Side-chain requirements of a minibinder against a fungal UBC core domain

The surface covered by this 78-residue minibinder combines a largely hydrophobic patch of strands and loops, an extended segment with an accessible backbone edge, and a helix near the end of the chain. It belongs to a UBC core domain-containing protein from Tremellomycetes.

Target sequence: MPVPPASRERDAAPDIGPILASQLAIEFASLRAPGNCPTGIYVVPTVESLSRWAGVFFVHRGPYAGAILRFALVFPRQYPRVRPQVFFESDVFHPMVDPKTREWHPHGKLAQWKPHVDHVANLLHELKASFKSPSLEACKESEAVNKQVWSMYHHSLQTFLSLTAQRARQTSTRHTLFDERDTRRGAAPASTHVLTSPASPQIGRQRDDQLIRFTELDDPAVQRLWADLRRSLGER

Starting binder sequence: SLRRRLLELLRRSNPSAADKAELFRLFAELVDSRDVFPFPDYSQLVITSDDGIVILIFPADGGRGIRVDIPDPSARRR

Predicted complex (target, then binder):
């Protein structure tokens, strides 16, 4: 148990004022309107702080298709004058994700945040778009936060696609979804040094039962039902 | 609703034969909806209710499914 002692956790969350709390409640309510939150992205404010939202991104298309990526959406005290930050909970092999902080940086039109015009929905749509090929192709080297990944995409595309597909599969394994610490233990503990960086340490806040929860369906009848339906409909 | 009934059946720890038959019928109705998202390694079913969102993940290889609960804090009862 690091350490980071439980006492730190009790003292960590700064109070947000009532005005910011109201703005964030309105932002969350507005995401529930049809079409506002992009398909595949789900967020929920944390119990301890309305300025920190837990999120999960199911990537549906593009090189990362099938990835299940947890993230935190963090609102600064100056919101809406300053954009919210997006931090992935695991290493994401992406040119706009900082390999040290795991922060995603927008490089499109939201690279310049427009207060009161841009909202959380706009940010989440940009996040989703950034994982698709057109955004990756349009990313300039000067914009890239991870130039090694940028270079691999533009100069070794087949390697990039192979590695992102491998990493995407790792994000949906039981170890990763249930917060197993050594998700890469069986894969390659001494392989590429960039890829052997540990996933974000799973702090107690990540396993809060009042957040997005992953549990195993331990009912063979449900699994058999799904298989039967797929056969009946001719679905792959 | 059908989605809410599906969630109720999935919570049962010891489903009866009748429960399994109802699960089969509900899945058959839901597969024709826009709530199913297939991927190469798994299929995803999204169930929306007044209490939040439940996402079911069914691996293509027939392994155990996974349930993801997205709570809706605005639906908390007071």
């Amino acid at each position: 148990m690091p350490v980071p002692p439980a006492s730190r956790e009790r003292d960590a969350a700064p109070d947000i004022g009532p005005i910011l709390a109201s703005q964030l409640a309105i932002e969350f309510a507005s995401l529930r309107a049809p079409g506002n939150c992009p398909t595949g992205i789900y967020v929920v404010p944390t119990v301890e702080s309305l300025s920190r939202w837990a999120g999960v991104f199911f990537v549906h298309r593009g090189p990362y298709a099938g990835a299940i990526l947890r993230f935190a959406l963090v609102f600064p005290r100056q919101y809406p004058r300053v954009r919210p930050q997006v931090f992935f909970e695991s290493d994401v092999f992406h040119p706009m994700v900082d390999p040290k902080t795991r922060e995603w940086h927008p490089h499109g039109k939201l690279a310049q945040w427009k207060p009161h015009v841009d909202h959380v929905a706009n940010l989440l749509h940009e996040l989703k778009a950034s994982f698709k090929s057109p955004s990756l192709e349009a990313c300039k080297e000067s914009e890239a936060v991870n130039k090694q990944v940028w270079s691999m995409y533009h100069h070794s595309l087949q390697t990039f696609l192979s590695l992102t597909a491998q990493r995407a599969r790792q994000t949906s394994t039981r170890h990763t979804l249930f917060d197993e610490r050594d998700t890469r233990r069986g894969a390659a503990p001494a392989s590429t040094h960039v890829l052997t960086s540990p996933a974000s340490p799973q702090i107690g806040r990540q396993r809060d039962d009042q957040l997005i929860r992953f549990t195993e369906l331990d009912d063979p009848a449900v699994q058999r039902l799904w298989a039967d339906l797929r056969r009946s409909l001719g679905e792959r | 609703s059908l989605r809410r009934r599906l969630l109720e059946l999935l919570r049962r720890s010891n489903p009866s034969a009748a429960d399994k038959a109802e699960l089969f019928r509900l899945f058959a109705e839901l597969v024709d909806s826009r709530d199913v998202f297939p991927f190469p390694d798994y299929s995803q079913l999204v169930i929306t209710s007044d209490d939040g969102i439940v996402i079911l993940i069914f691996p293509a290889d027939g392994g155990r499914g996974i349930r993801v609960d997205i709570p809706d804090p605005s639906a908390r009862r007071r």

All structures and binding outcomes described here are computed predictions, not measurements. Each variant is built on the best design so far and compared with it. Residues belong to the binder unless marked as the target's.

L23Y/V46M/G65R is predicted to destabilize the complex severely. In the starting design, L23 of helix 2 rests against target L225, V46 grazes target Y42, and G65 forms a backbone hydrogen bond with target L217. The variant cannot be placed reliably on the target. An arginine may be hard to accommodate where the backbones meet, although any of the three larger side chains could be responsible.

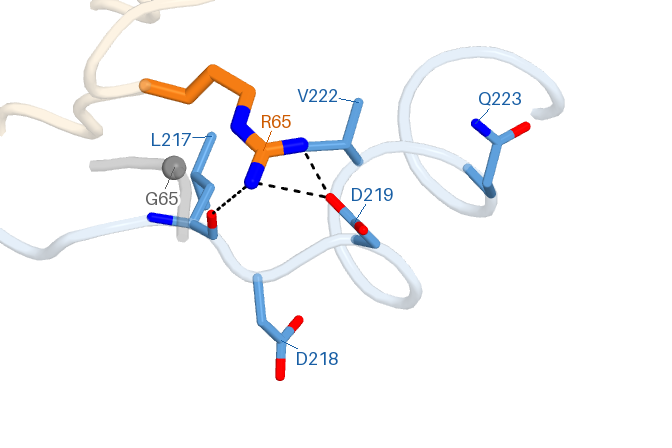
G65R near target L217, D218 and V222, with the old residue in gray, the new one in orange and target residues in blue. Each close-up shows one of several predicted models, with close polar atoms joined by dashes; some don't hold up in repeat predictions, and the text doesn't count them.

With P15A/F24A/F58K, the modelled interaction gets much weaker. Originally, P15 touches target D219, F24 lies against target L225, D228 and L229, and binder F58 meets target V222 and W226. No dependable binding mode emerges, plausibly because two aromatic rings are withdrawn from the target helix at once.

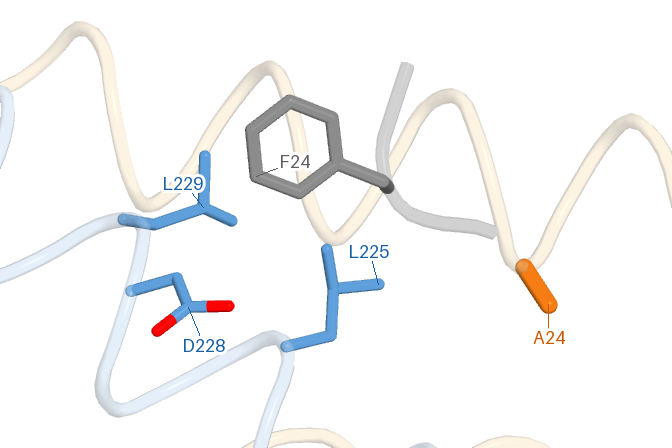
F24A beside target L225, D228 and L229, with the variant superimposed on the earlier pose.

V31D/I53T/F58Y/A60D is expected to be a far weaker binder. It makes three hydrophobic contact residues more polar: V31, against target L229 and L233; I53, against target Y42; and binder F58. A60 has no steady partner. The new arrangement is uncertain, but the cost of burying polar groups is a reasonable explanation.

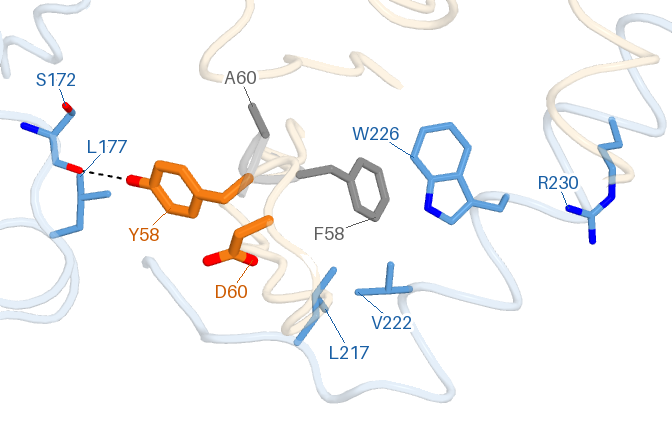
F58Y and A60D with nearby target residues, including L177, L217, V222 and W226.

R34E/F39Y/Y42G/Q44M is predicted to stabilize the complex, and it becomes the best design so far. M44 in strand 2 exchanges the glutamine's hydrogen bond to target H60 for packing against both target F58 and H60, a setting that suits a flexible, nonpolar side chain. Y39 leaves target H60 for target F58 and hydrogen-bonds to the backbone of target G66, as binder Y42 did before its replacement. Neither E34 nor G42 makes a steady contact, and the salt bridge from D41 to target R169 disappears. All four substitutions carry forward, with their separate contributions unresolved.

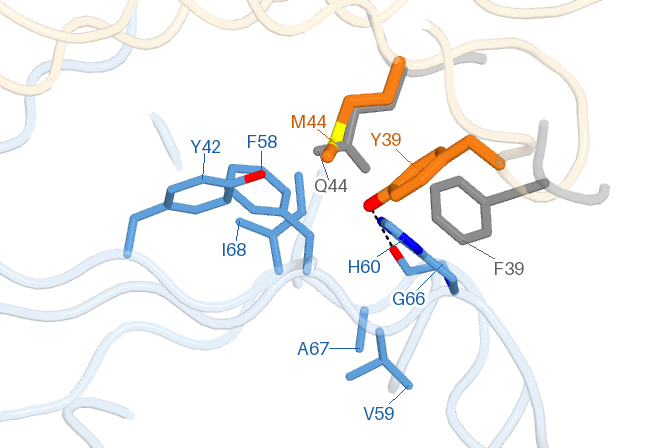
F39Y and Q44M among target Y42, F58, H60 and G66.

Y39H/M44A/I53V is predicted to be very harmful. H39 only brushes target G66 and I68, lacking the tyrosine's hydrogen bond, and A44 no longer reaches target F58 or H60. Since V53 still contacts target Y42, the shortened side chains at 39 and 44 are the likelier causes.

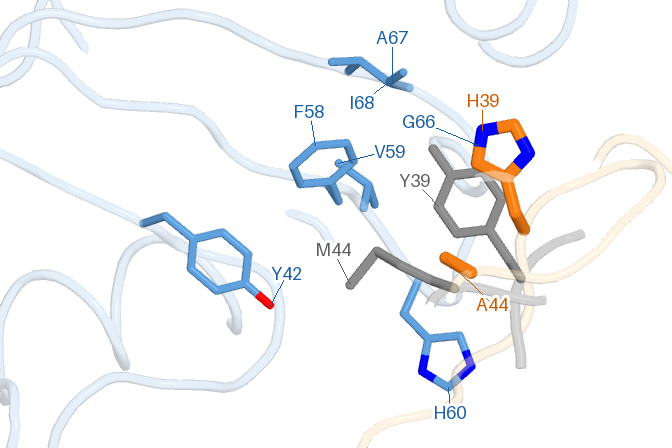
Y39H and M44A with target F58, H60, G66 and I68.

The modelled interaction also weakens sharply with D32Y/Y39R/L45F/P71A. Beforehand, D32 skims target L233, Y39 engages target F58 and G66, L45 meets target W226, and P71 sits on target L211. These sites are widely scattered, and without a reliable model of the new complex the loss cannot be traced to any one.

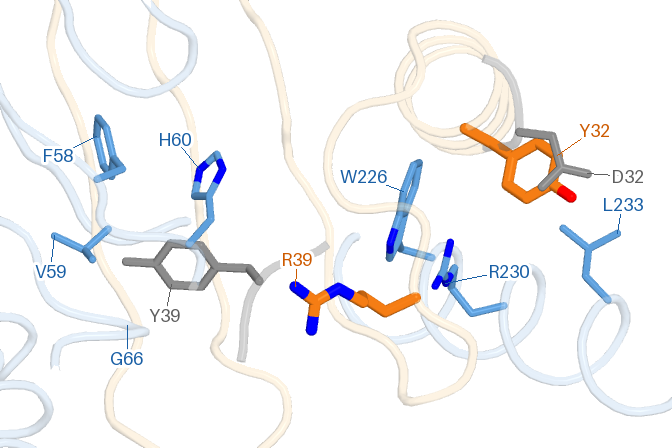
Y39R and D32Y, overlaid on the earlier pose, with target F58, H60, G66 and L233.

R12M/F27Y/F37R is expected to be a much stronger binder, and all three substitutions are kept. The binder shifts on the target. Where F27 touched target V222 and W226, Y27 lies farther along that helix against L229 and L233 and hydrogen-bonds to target S232. Tyrosine suits such a site by offering both a ring and a hydroxyl. Binder helix 1 gains contacts too, with R3 and L6 reaching target L233 and L10 meeting target W226. Meanwhile, F24 leaves target L225 and L229, R37 gives up the phenylalanine's contacts with target T39 and H60, and M12 scarcely reaches target Q223. The benefit may therefore come from the repositioning as a whole.

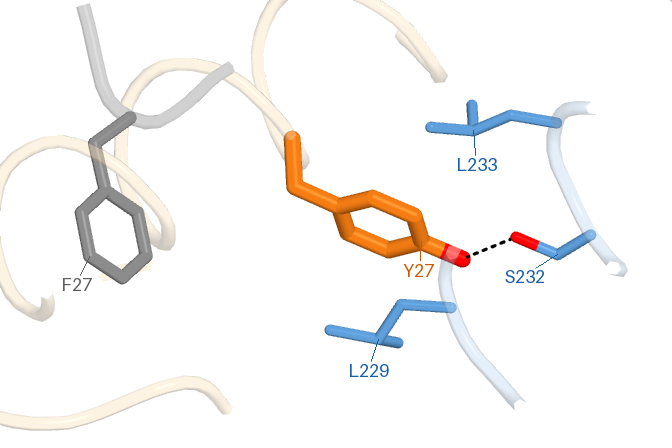
F27Y beside target L229, S232 and L233, with the old binder superimposed on the new pose.

With D19E/L56F/I57Y, the modelled interaction gets stronger, making this the best design so far. In strand 3, F56 retains the leucine's contact with target L225 and adds target L217, while Y57 retains target F58 and adds target I68. Position 19 stays out of contact. Elsewhere, F24 gains target W226 and M44 gains target Y42, although I55 loses target F58. The two larger rings probably fill the hydrophobic interface more completely.

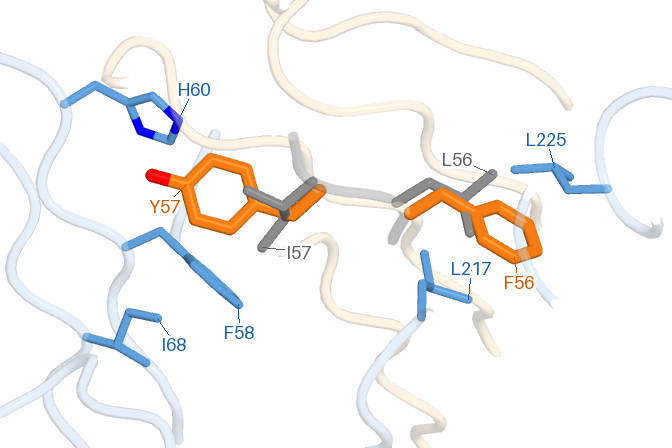
L56F and I57Y among target F58, I68, L217 and L225.

P15I/I70Q/D72E is predicted to destabilize the complex greatly. I70 in strand 4 nestles among target Y42, V44 and I212, whereas the polar Q70 keeps only V44. E72 loses the aspartate's salt bridge to target R32 despite having the same charge, and I15 makes only glancing contact with target W226, on which the proline rested. A new salt bridge from D50 to target R32 apparently does not compensate.

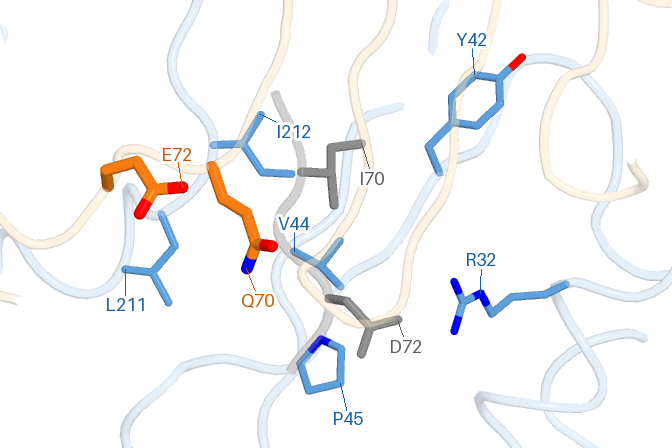
I70Q and D72E with target R32, Y42, V44 and I212.

For F58R/I70D/P73F, the prediction is a much weaker binder, with no trustworthy placement. Binder F58 had been surrounded by target L217, V222, L225 and W226, and P73 by target F28, V44 and P45. Charges at the hydrophobic positions 58 and 70 are probably costly, and exchanging a compact proline for phenylalanine may add to the penalty.

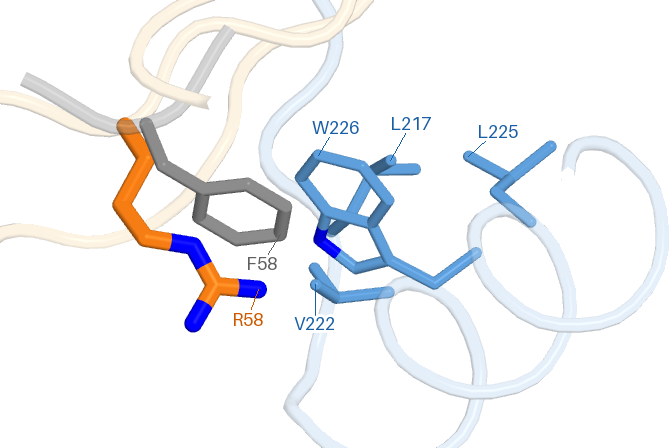
F58R amid target L217, V222, L225 and W226.

L7A/E34S/V46L is predicted to be strongly harmful. A7 loses the leucine's contact with target E235, S34 loses a marginal one with target P34, and L46 touches target Y42 just as valine did. The hydrogen bond from S43 to target H60 also goes. These modest changes do not readily explain so large an effect.

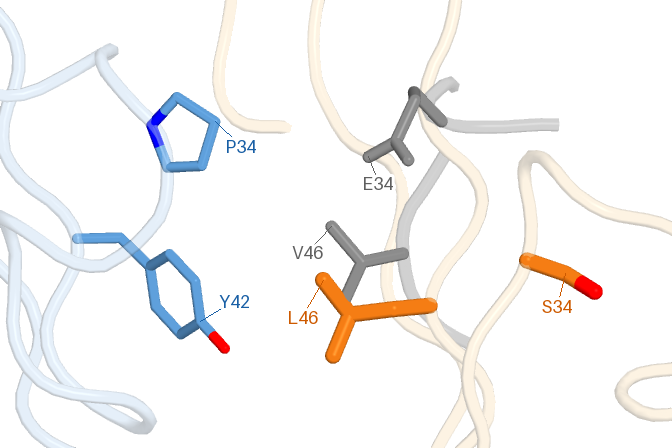
V46L and E34S with target P34 and Y42.

P15W/I66D/V68E makes the modelled interaction far weaker. In strand 4, I66 had covered target L177 and F178, and V68 target F58 and F214. Carboxylates are poor partners for these nonpolar residues, which may be why no convincing complex forms, though a bulky tryptophan in place of P15 beside target W226 could also contribute.

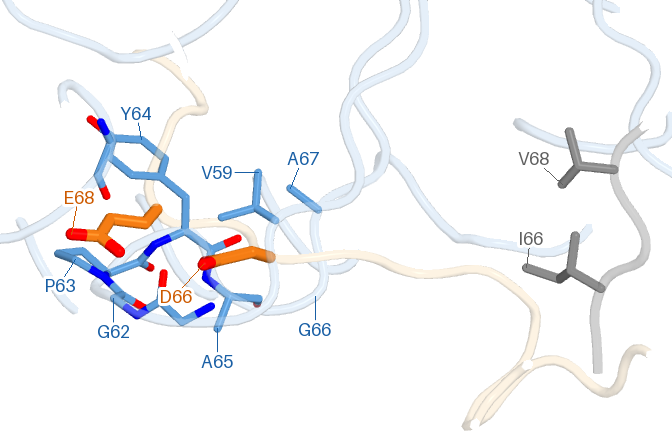
I66D and V68E, overlaid on the earlier pose, with target residues including V59, Y64 and F131.

D41N/V68E/D69E is likewise expected to bind much more weakly. The binder moves, and E68 lies along target I212, R213 and F214, without the valine's contact with target F58. E69 loses the backbone hydrogen bond to target R213, suggesting disturbed strand pairing. N41, replacing an aspartate that hardly reached target H60, gains hydrogen bonds to target G66 and S172, but these seem insufficient.

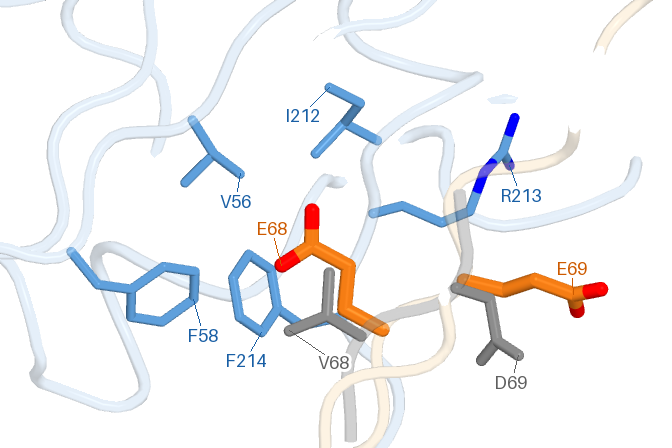
V68E and D69E alongside target F58, I212, R213 and F214.

A large destabilization is predicted for Y39F/M44V/R67E. F39 keeps target H60 but loses target T39, and the short, branched V44 gives up the methionine's contacts with target Y42, F58 and H60. E67 preserves both the backbone bond to target T215 and the contact with target L217. As with the variant containing M44A, the result suggests that position 44 needs reach, although neither isolates it.

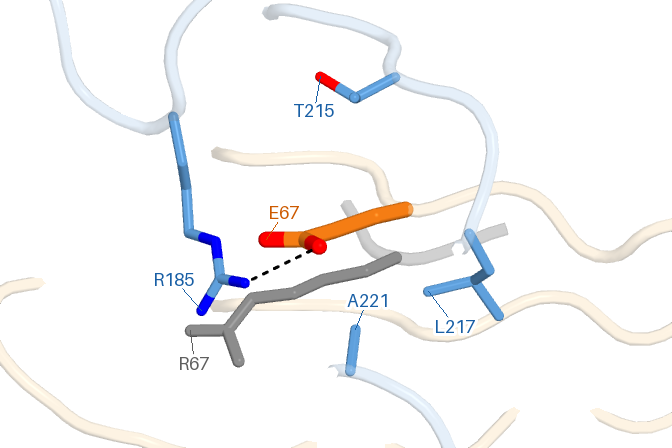
R67E with target R185, T215, L217 and A221.

With L7A/R11M/F56M, the modelled interaction gets much weaker. M11 removes a positive charge near target R230 but also the packing against it, A7 merely grazes target L233 where leucine had rested on target E235, and M56 keeps target L217 without L225. The binder shifts, and Y27 loses target S232 and L233. Both variants containing L7A fare badly, so this leucine may help seat the helices, though each carries other changes.

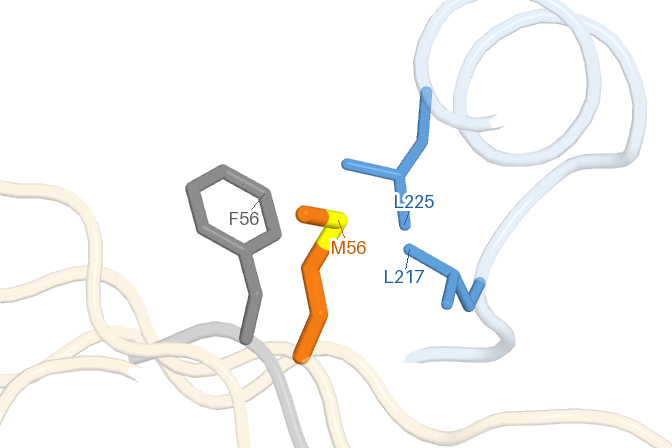
F56M beside target L217 and L225.

The best design overall is thus R12M/D19E/F27Y/R34E/F37R/F39Y/Y42G/Q44M/L56F/I57Y. Its interface is modelled with confidence, and it is predicted to bind far more strongly than the starting design.

Final binder sequence: SLRRRLLELLRMSNPSAAEKAELFRLYAELVDSEDVRPYPDGSMLVITSDDGIVIFYFPADGGRGIRVDIPDPSARRR

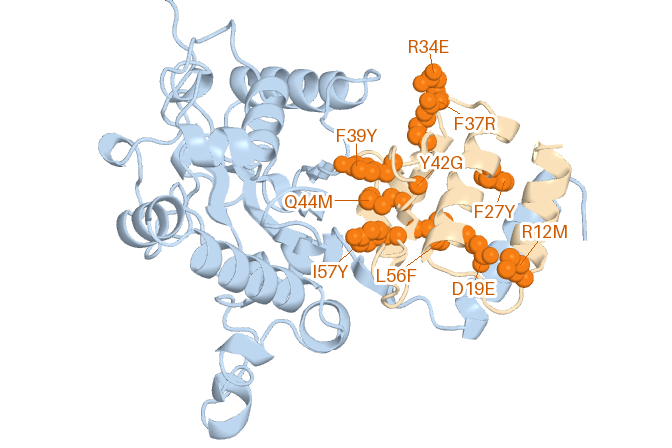
The whole final complex, with the target in pale blue, the binder in pale orange and side chains that differ from the start as orange spheres.

The predictions favor a binder whose backbone at positions 65, 67 and 69 pairs with target L217, T215 and R213, while nonpolar I66, V68 and I70 cover the neighboring hydrophobic surface. Beyond that strand, D72 supplies a salt bridge to target R32, flanked by two packing prolines. The target patch around Y42, F58, H60 and I68 appears best served by a long nonpolar side chain at binder position 44 and tyrosines at 39 and 57. Along the target's terminal helix, the favored binder residues are phenylalanines at 56 and 58, leucines in helix 1, and a tyrosine at 27 that can both pack and hydrogen-bond.

Because the substitutions come in groups, these preferences remain inferences. Taken together, the predictions argue against charged or polar replacements at binder positions 58, 66, 68 and 70, against shortening the side chains at 7 and 44, and against adding bulk at G65, where the two backbones meet.